Minibinder mutations against a DUF1513 domain-containing protein

The target was a DUF1513 domain-containing protein from Rhodobacterales.

Target sequence: MTSRRAFLAGLMAVAAPKPSWADAGSPRWLACAREADGAYALFGLAADGADTFRLPLPARGHAGAAHPTRPEAVAFARRPGAFALVLDCATGALIRDLTPPEGMQFNGHGAFTAEGDILYPVEQRATDSRGFLGIWDTAYRRIGQIETGG

Starting binder: MSFENRTEDFDFYFPGANLTALELVRAVVEEIKKRFREEGNAENLNTLFFLEIESEPDDDGLYVSVEVDYRVPV

Here is the predicted structure of the unmutated complex.
């Protein structure tokens, strides 16, 4: 005899949760840690804690942004914003090294839109520390900015 | 879908530890799971996505601080 709970469980299965970068086949967790030689590396870990990759970093990593539907993430350096690295989260491979425009620097944070068609890194003008959100397209090219204040 | 980013800081001490970076990452992950469960926040382990880990040895073990980024729906 099929119970109402089994039927309702089937209905709940069709109401799938919204995709996350972990659901797109990437590690669930990114972790930055200092290695014995004093350099930093980024580690990707699956939800069960199994490690999936290690990526050496040029500086201390501070935060990340996960693409909503692709197995991609951006790792941001701690200030003074030495890097923003786009990586394949399944393999740890570097896809692109992002460079802010002259006179600008990354500020250690960023986010994708819900659609994943824009990346908004937090940026800062070096001369006066004014704050901006960069506007970066799906090819990771900077196409504009929005001033957010300082 | 809208999410609000959350950042929390945690401190741990690992007695007698001499850990590689990967061993440290694994140990921290297990402690974060424990802390989230104890605090009634286990649901948000599914949105945890970035750990910034610093460690400092002392005479008897390893002092560790971690900043955890996760998201909650709004």
């Amino acid at each position: 005899m099929t119970s109402r709970r089994a039927f309702l469980a089937g209905l709940m299965a069709v109401a799938a949760p919204k995709p996350s970068w972990a659901d797109a086949g990437s590690p669930r967790w990114l972790a930055c840690a200092r290695e014995a030689d004093g350099a930093y590396a980024l580690f990707g870990l699956a939800a069960d804690g199994a490690d999936t990759f290690r990526l050496p970093l040029p500086a201390r990593g501070h935060a990340g942004a996960a693409h909503p539907t692709r197995p991609e993430a951006v790792a941001f350096a701690r200030r003074p914003g030495a890097f923003a690295l786009v990586l394949d989260c399944a393999t740890g491979a570097l896809i692109r090294d992002l460079t802010p425009p002259e006179g600008m620097q990354f500020n250690g944070h960023g986010a994708f839109t819900a659609e994943g068609d824009i990346l908004y890194p937090v940026e800062q003008r070096a001369t006066d520390s004014r704050g901006f959100l960069g506007i970066w397209d799906t090819a990771y090219r900077r196409i504009g900015q929005i001033e957010t204040g300082g | 879908m809208s999410f609000e980013n959350r950042t929390e800081d945690f401190d741990f001490y690992f007695p007698g530890a001499n850990l590689t970076a990967l061993e440290l990452v694994r140990a921290v992950v297990e402690e974060i799971k424990k802390r989230f469960r104890e605090e009634g926040n286990a649901e948000n382990l599914n949105t945890l996505f970035f750990l910034e880990i610093e460690s400092e040895p002392d005479d008897d073990g390893l002092y560790v601080s971690v900043e955890v980024d996760y998201r909650v729906p709004v």

All structures were computed, and every change in binding reflects a prediction about the modelled interface rather than a measurement.

1. E52V/E54D changed two acids on the binder's second strand. E52 formed salt bridges with target R60 and R78 and a hydrogen bond with H62, while E54 bonded to target R60 and Y40. The mutant ranked about level with the start, which remained the working design. Of these side-chain bonds, only the bridge from 54 to R60 survived. V52 still lay against H62 and binder F50 reached target A75, so nonpolar contact may have offset the losses.

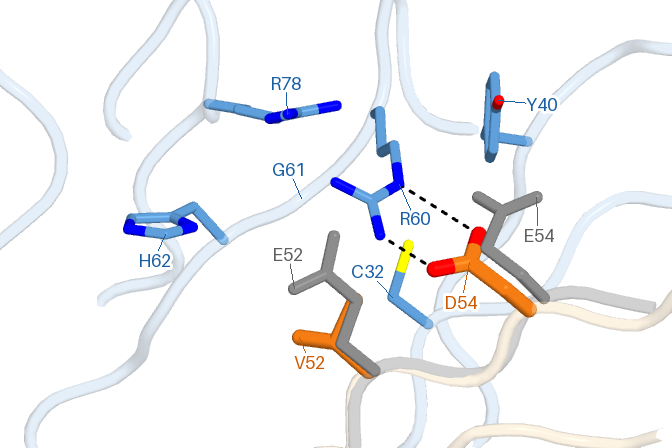
E52V/E54D near target R60, H62 and R78, with old side chains gray, new ones orange and target residues blue. Only one of the repeated predictions is pictured each time, with dashes for its possible hydrogen bonds; a bond that most other predictions lack is treated as absent in the text.

2. V25F/F50M altered both the binder's first helix, where V25 rested on target A31, F43 and L45, and its second strand, where F50 covered target L30, L42 and G61 through G64. The predicted loss was large, and the complex could not be modelled reliably. Phenylalanine may have crowded the valine's site, or flexible methionine may have replaced the flat ring poorly.

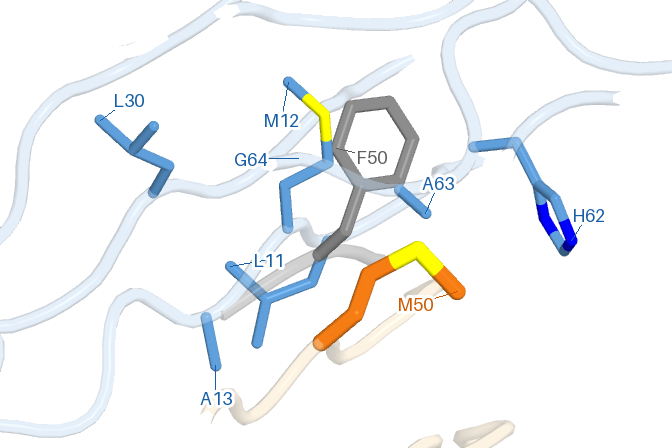
F50M with target L30, H62, A63 and G64.

3. R26Y/N46K replaced a helix arginine that grazed target L45 and G49 and a loop asparagine hydrogen-bonded through the backbone to target R28. Predicted binding was essentially unchanged, and the start was retained. Y26 lay against target L45 and T52 to no evident benefit. K46 kept the R28 bond, as a backbone interaction would allow.

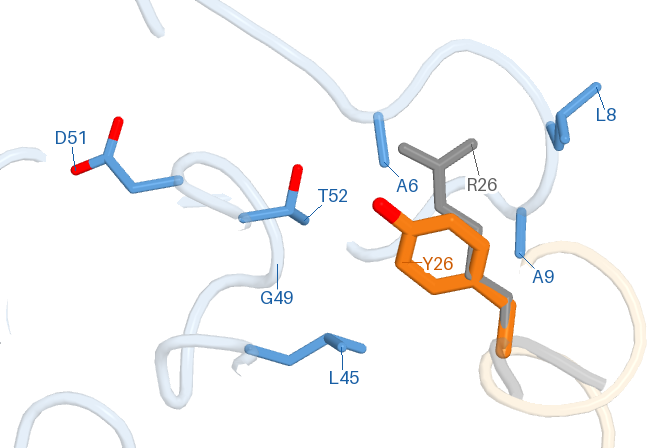
R26Y beside target L45, G49 and T52.

4. N5Q/E67I changed the binder's first and third strands. N5 had no consistent target partner, and E67 only brushed target H62. The calculation favored this mutant, and it became the working design. Neither new side chain gained a contact, but elsewhere binder N46 and T47 made backbone hydrogen bonds to target S26 and R28, and binder F49 met target P27. The effect was probably indirect, perhaps because isoleucine suits a strand well, although neither mutation was tested alone.

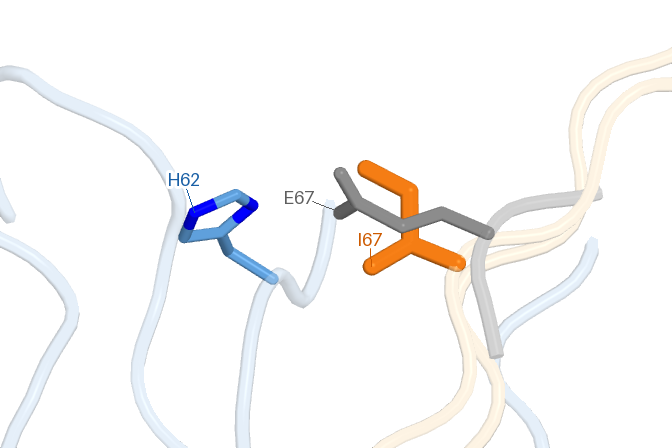
E67I near target H62.

5. R26E/K33F changed two basic helix residues. In the working design, R26 paired with target D51 and bonded to the G49 backbone, while K33 lay on target W29 and bonded to the A47 backbone. The mutant ranked far worse. F33 still touched W29 but could not donate a hydrogen bond, and E26 sat near the similarly charged D51. Repulsion may have contributed to the binder's shift, which broke the loop's bonds to target S26 and R28.

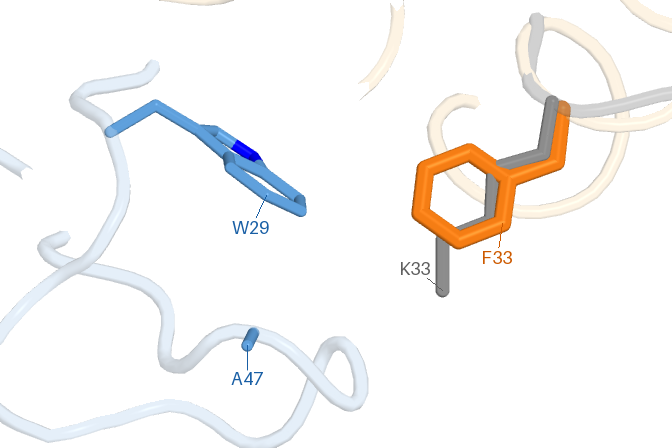
K33F with target W29 and A47, the old binder superimposed on the new pose.

6. L48S/F50P replaced two hydrophobic residues on the second strand. L48 contacted target W21, R28, L30 and A66, and F50 filled the neighboring patch around target L30 and A63. The pair was predicted to impair binding severely. The binder moved, leaving both new residues with only glancing contacts. Much nonpolar surface was gone, and proline probably also distorted the strand.

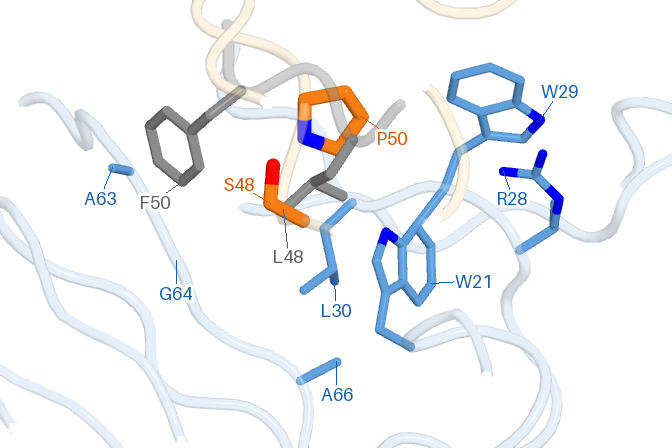
L48S/F50P with target W21, R28, L30, A63, G64 and A66.

7. A21S/F50V changed a helix alanine lying against target E35 and F43, along with the ring that spanned target L30, L42, H62 through G64 and A75. A predicted loss followed. S21 kept the alanine's contacts and added a hydrogen bond to E35, whereas V50 reached only L30 and A63. The poorly filled patch was the likelier cause.

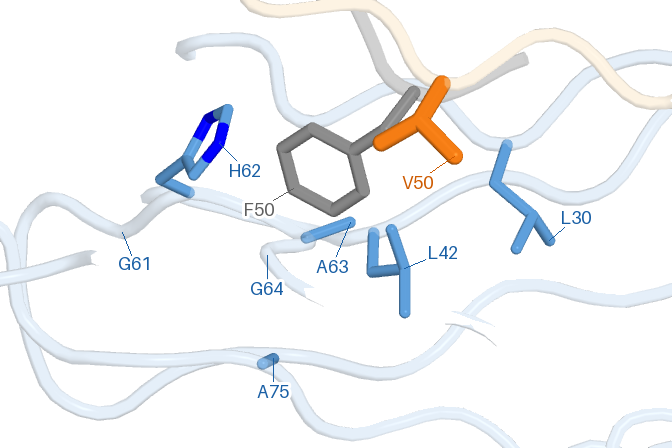
F50V among target L30, L42, H62, A63, G64 and A75.

8. L51Q/E52D changed adjacent strand residues. L51 touched target W29 and A31 and paired its backbone with target L30 and C32, while E52 engaged target R60, R78 and H62. The calculation strongly disfavored the mutant and gave it no dependable placement. Since position 52 had tolerated even valine, a polar amide in the leucine's hydrophobic site was the stronger suspect.

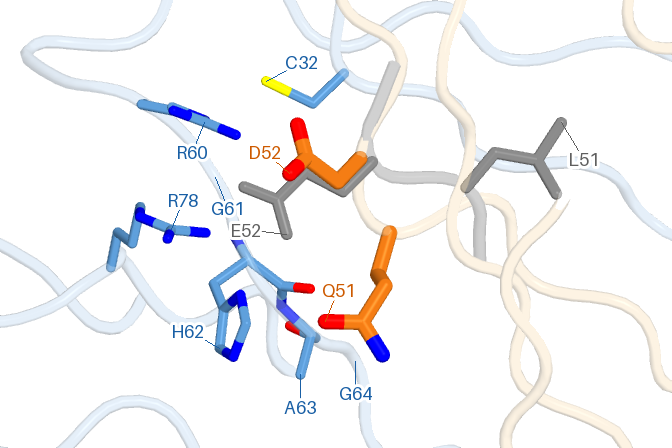
L51Q/E52D superimposed on the earlier pose, with target C32, R60, H62 and R78.

9. V29F/F49E involved two binder residues that touched target W29. F49 also contacted target P27 and paired its backbone with target R28 and L30. This mutant ranked much worse, and its binding mode was uncertain. Extra bulk at 29 or a charge at 49 could each have spoiled the nonpolar cluster around the tryptophan.

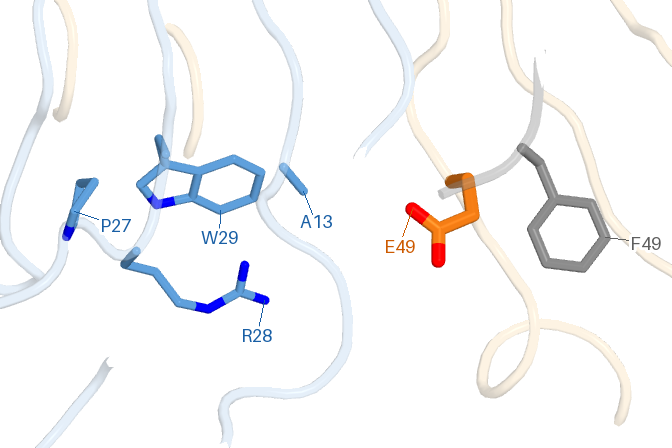
F49E with target P27, R28 and W29.

10. K33W/L51E changed two other neighbors of target W29: the helix lysine bonded to target A47 and the strand leucine beside target A31. The result was a large predicted loss, with no trustworthy model of the complex. Burying a carboxylate at 51 was probably costly, consistent with mutant 8, though the bulky tryptophan may have added to the damage.

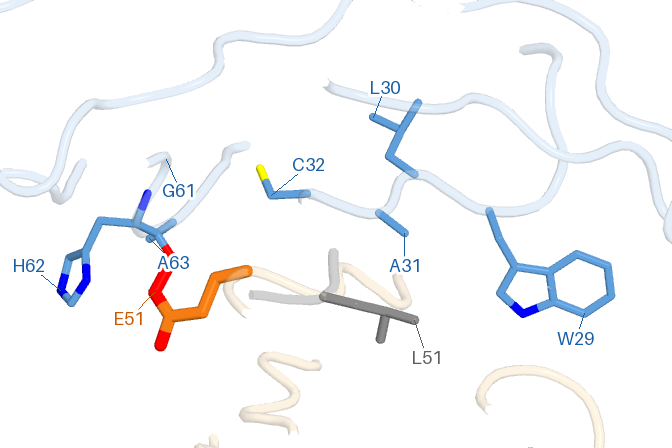
L51E with target W29, L30, A31 and C32.

11. R26M/E52M removed the binder's salt bridges from R26 to target D51 and from E52 to target R60 and R78. Binding was predicted to suffer greatly. M26 touched target L45 and G49, and M52 touched target C32, Y40, G61 and H62, but the binder shifted and its loop bonds to target S26 and R28 broke. Each position had accepted an uncharged residue in the starting design, so the combination or the changed background may have mattered.

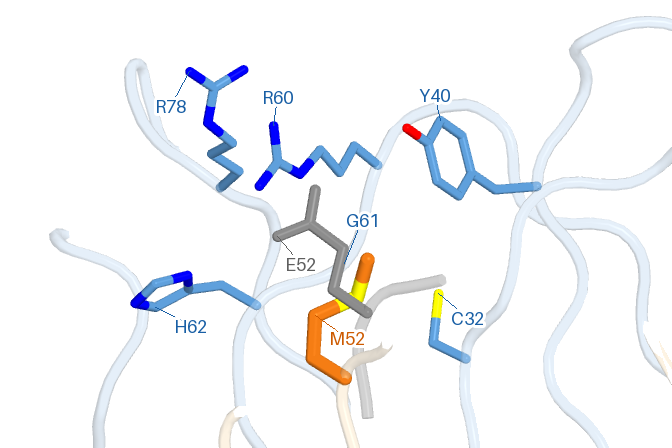
E52M with target C32, Y40, R60, H62 and R78.

12. L48I/F49H changed the start of the second strand, where L48 faced target W21 and L30 and F49 faced target P27 and W29. The mutant ranked worse. The residues roughly traded partners, with I48 against W29 and H49 against W21 and A66. Position 49 also lost its backbone pairing, suggesting that this end of the strand had slipped out of alignment.

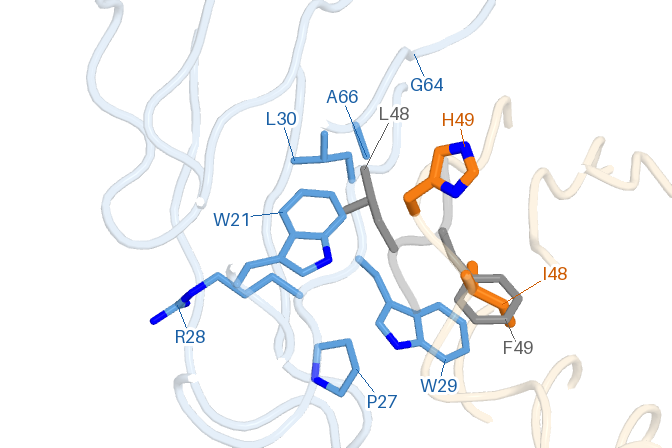
L48I/F49H with target W21, P27, R28, W29, L30 and A66.

13. F49V/F50Q replaced both strand phenylalanines, one beside target P27 and W29, the other over the patch lined by target L30 and L42. The calculation disfavored the pair. V49 preserved the backbone pairing and the W29 contact. Q50 hydrogen-bonded to the backbone of target G64 but left both leucines, and that bond probably could not repay the lost hydrophobic contact.

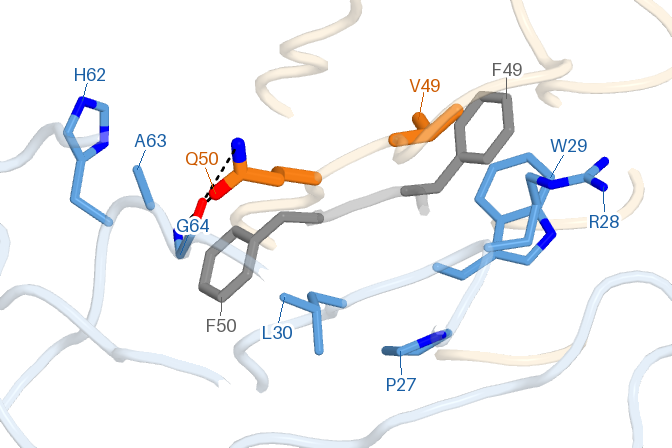
F49V/F50Q with target R28, W29, L30, A63 and G64.

14. K33L/I53M changed the lysine touching target W29 and A47 and a strand isoleucine whose backbone paired with target C32. The mutations were predicted to impair binding. M53 kept that pairing and added contact with target A33, and L33 stayed on W29. However, the A47 hydrogen bond disappeared, as did the loop's bonds to target S26 and R28, and these losses may have outweighed the added contact.

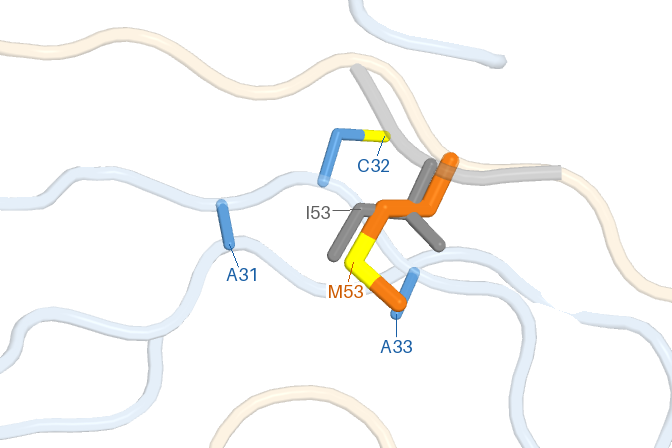
I53M with target A31, C32 and A33.

15. L45W/I53N changed a binder loop leucine resting on target W29 and the isoleucine paired with target C32. The mutant ranked far below the working design. In the displaced binder, W45 only skimmed target R28, N53 lost its pairing, and T47 bonded to target L30 in place of R28. An oversized loop residue or asparagine's poor fit to strands could have upset the alignment.

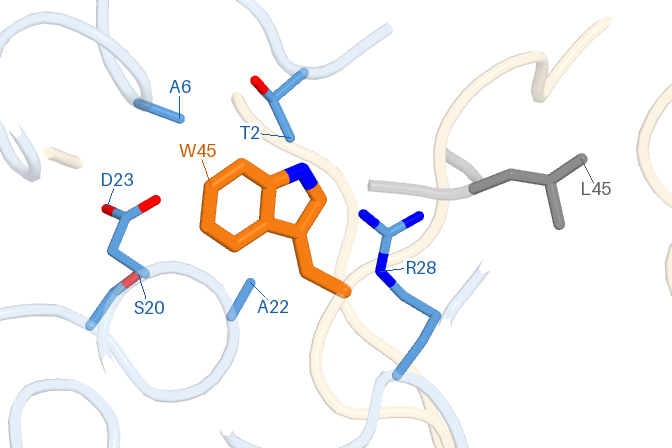
L45W with target S20, A22, D23 and R28, the old binder superimposed on the new pose.

16. F49V/E52D combined two mutations seen separately, replacing the ring beside target P27 and W29 and the glutamate engaging target R60, R78 and H62. It produced a predicted gain and became the working design. V49 kept its backbone pairing and W29 contact, D52 kept the glutamate's interactions, and binder L48, F50 and R71 reached target G64, C32 and A66, respectively. Smaller side chains may have let the strand settle better, though neither could be credited alone. The result also pointed to L51Q and F50Q as the liabilities in mutants 8 and 13.

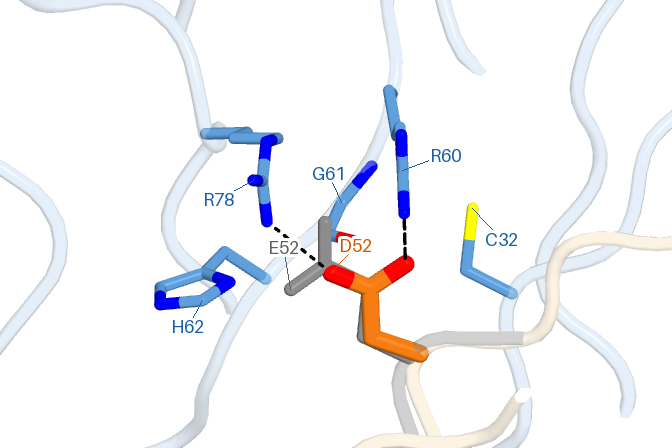
E52D with target R60, H62 and R78.

17. R26L/I32S changed two helix residues, with R26 bonded to the backbone of target G49 and I32 resting on target W29. The predicted loss was severe, and the binder could not be placed with any certainty. Serine probably weakened the hydrophobic cluster around W29, though losing the arginine's bond may also have mattered.

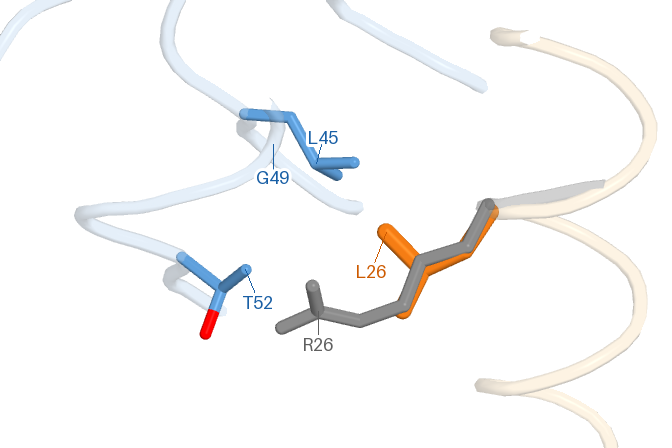
R26L superimposed on the earlier pose, with target L45, G49 and T52.

18. Q5Y/E54D changed a first-strand glutamine that grazed target G64 and G110 and the glutamate paired with target R60. This mutant ranked worse. Y5 bonded to the backbone of target G110 and touched A111, and D54 kept the salt bridge. Binder T47, however, lost its hold on target W21, S26 and R28, so the new contacts may have come at the loop's expense.

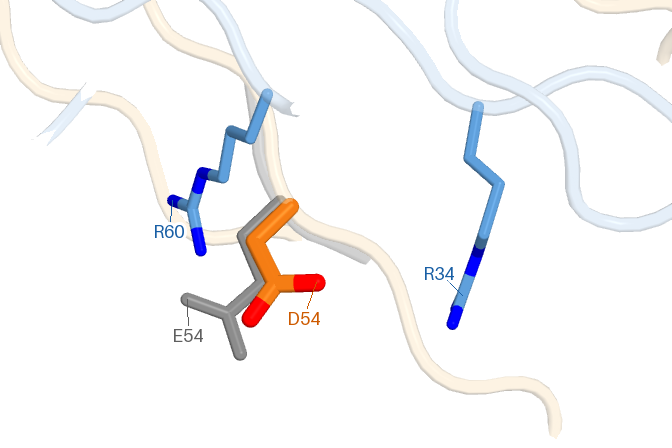
E54D with target R34 and R60.

19. S2H/D11R changed two residues outside the main interface: S2 only brushed target A114, and first-strand D11 had no regular target partner. The calculation heavily disfavored the mutant. The binder adopted a different pose, with neither new residue consistently touching the target. The contacts did not explain this loss.

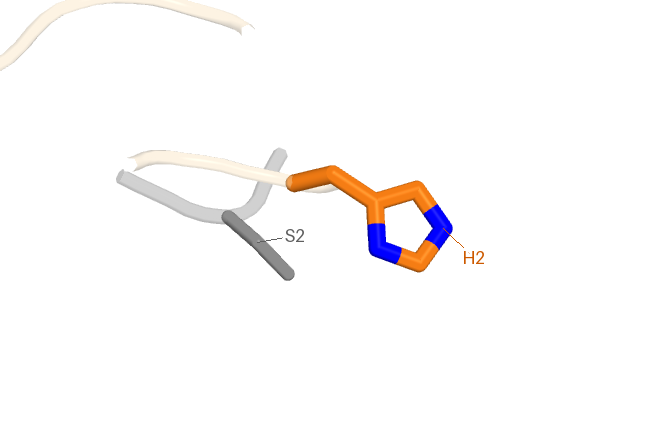
S2H with the old binder superimposed on the new pose and no target residue near enough to draw.

The best design was mutant 16, which carried N5Q/F49V/E52D/E67I. It ranked far better than the start, and its interface was predicted with confidence.

Final binder: MSFEQRTEDFDFYFPGANLTALELVRAVVEEIKKRFREEGNAENLNTLVFLDIESEPDDDGLYVSVIVDYRVPV

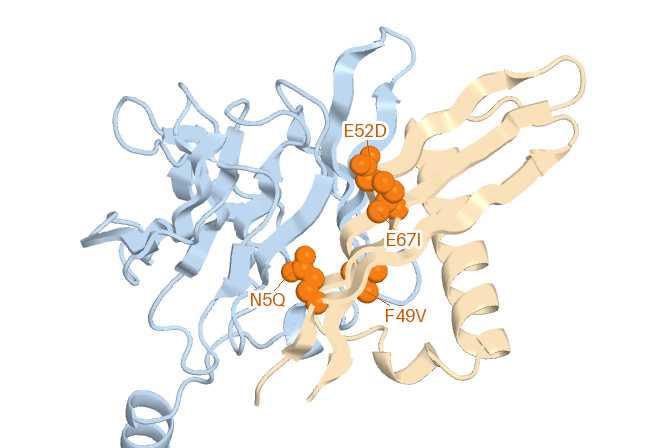
The final complex, with the target pale blue, the binder pale orange and side chains that differ from the start as orange spheres.

The predictions favored a binder whose strand paired with the target backbone at R28, L30 and C32, through binder positions 47, 49, 51 and 53. Along that strand, the best design used leucine at 48 against target W21 and L30, phenylalanine at 50 over the L30/L42/A63 patch, and leucine at 51 against W29 and A31. Valine sufficed at 49. Acids at 52 and 54 complemented target R60 and R78, although the bridges from 52 were dispensable in one mutant.

Target W29 was best surrounded by aliphatic side chains, from binder V29, I32, L45, V49 and L51, with K33 lying across it and bonding to target A47. Binder A21, L22 and V25 covered target F43. Since all mutations came in pairs, the cautions are inferences: avoid replacing F50, putting polar residues at 32 or 51, crowding target W29 with larger rings, or placing an acid near target D51. Added contacts did not rescue mutants that loosened the loop and strand at target S26 to L30.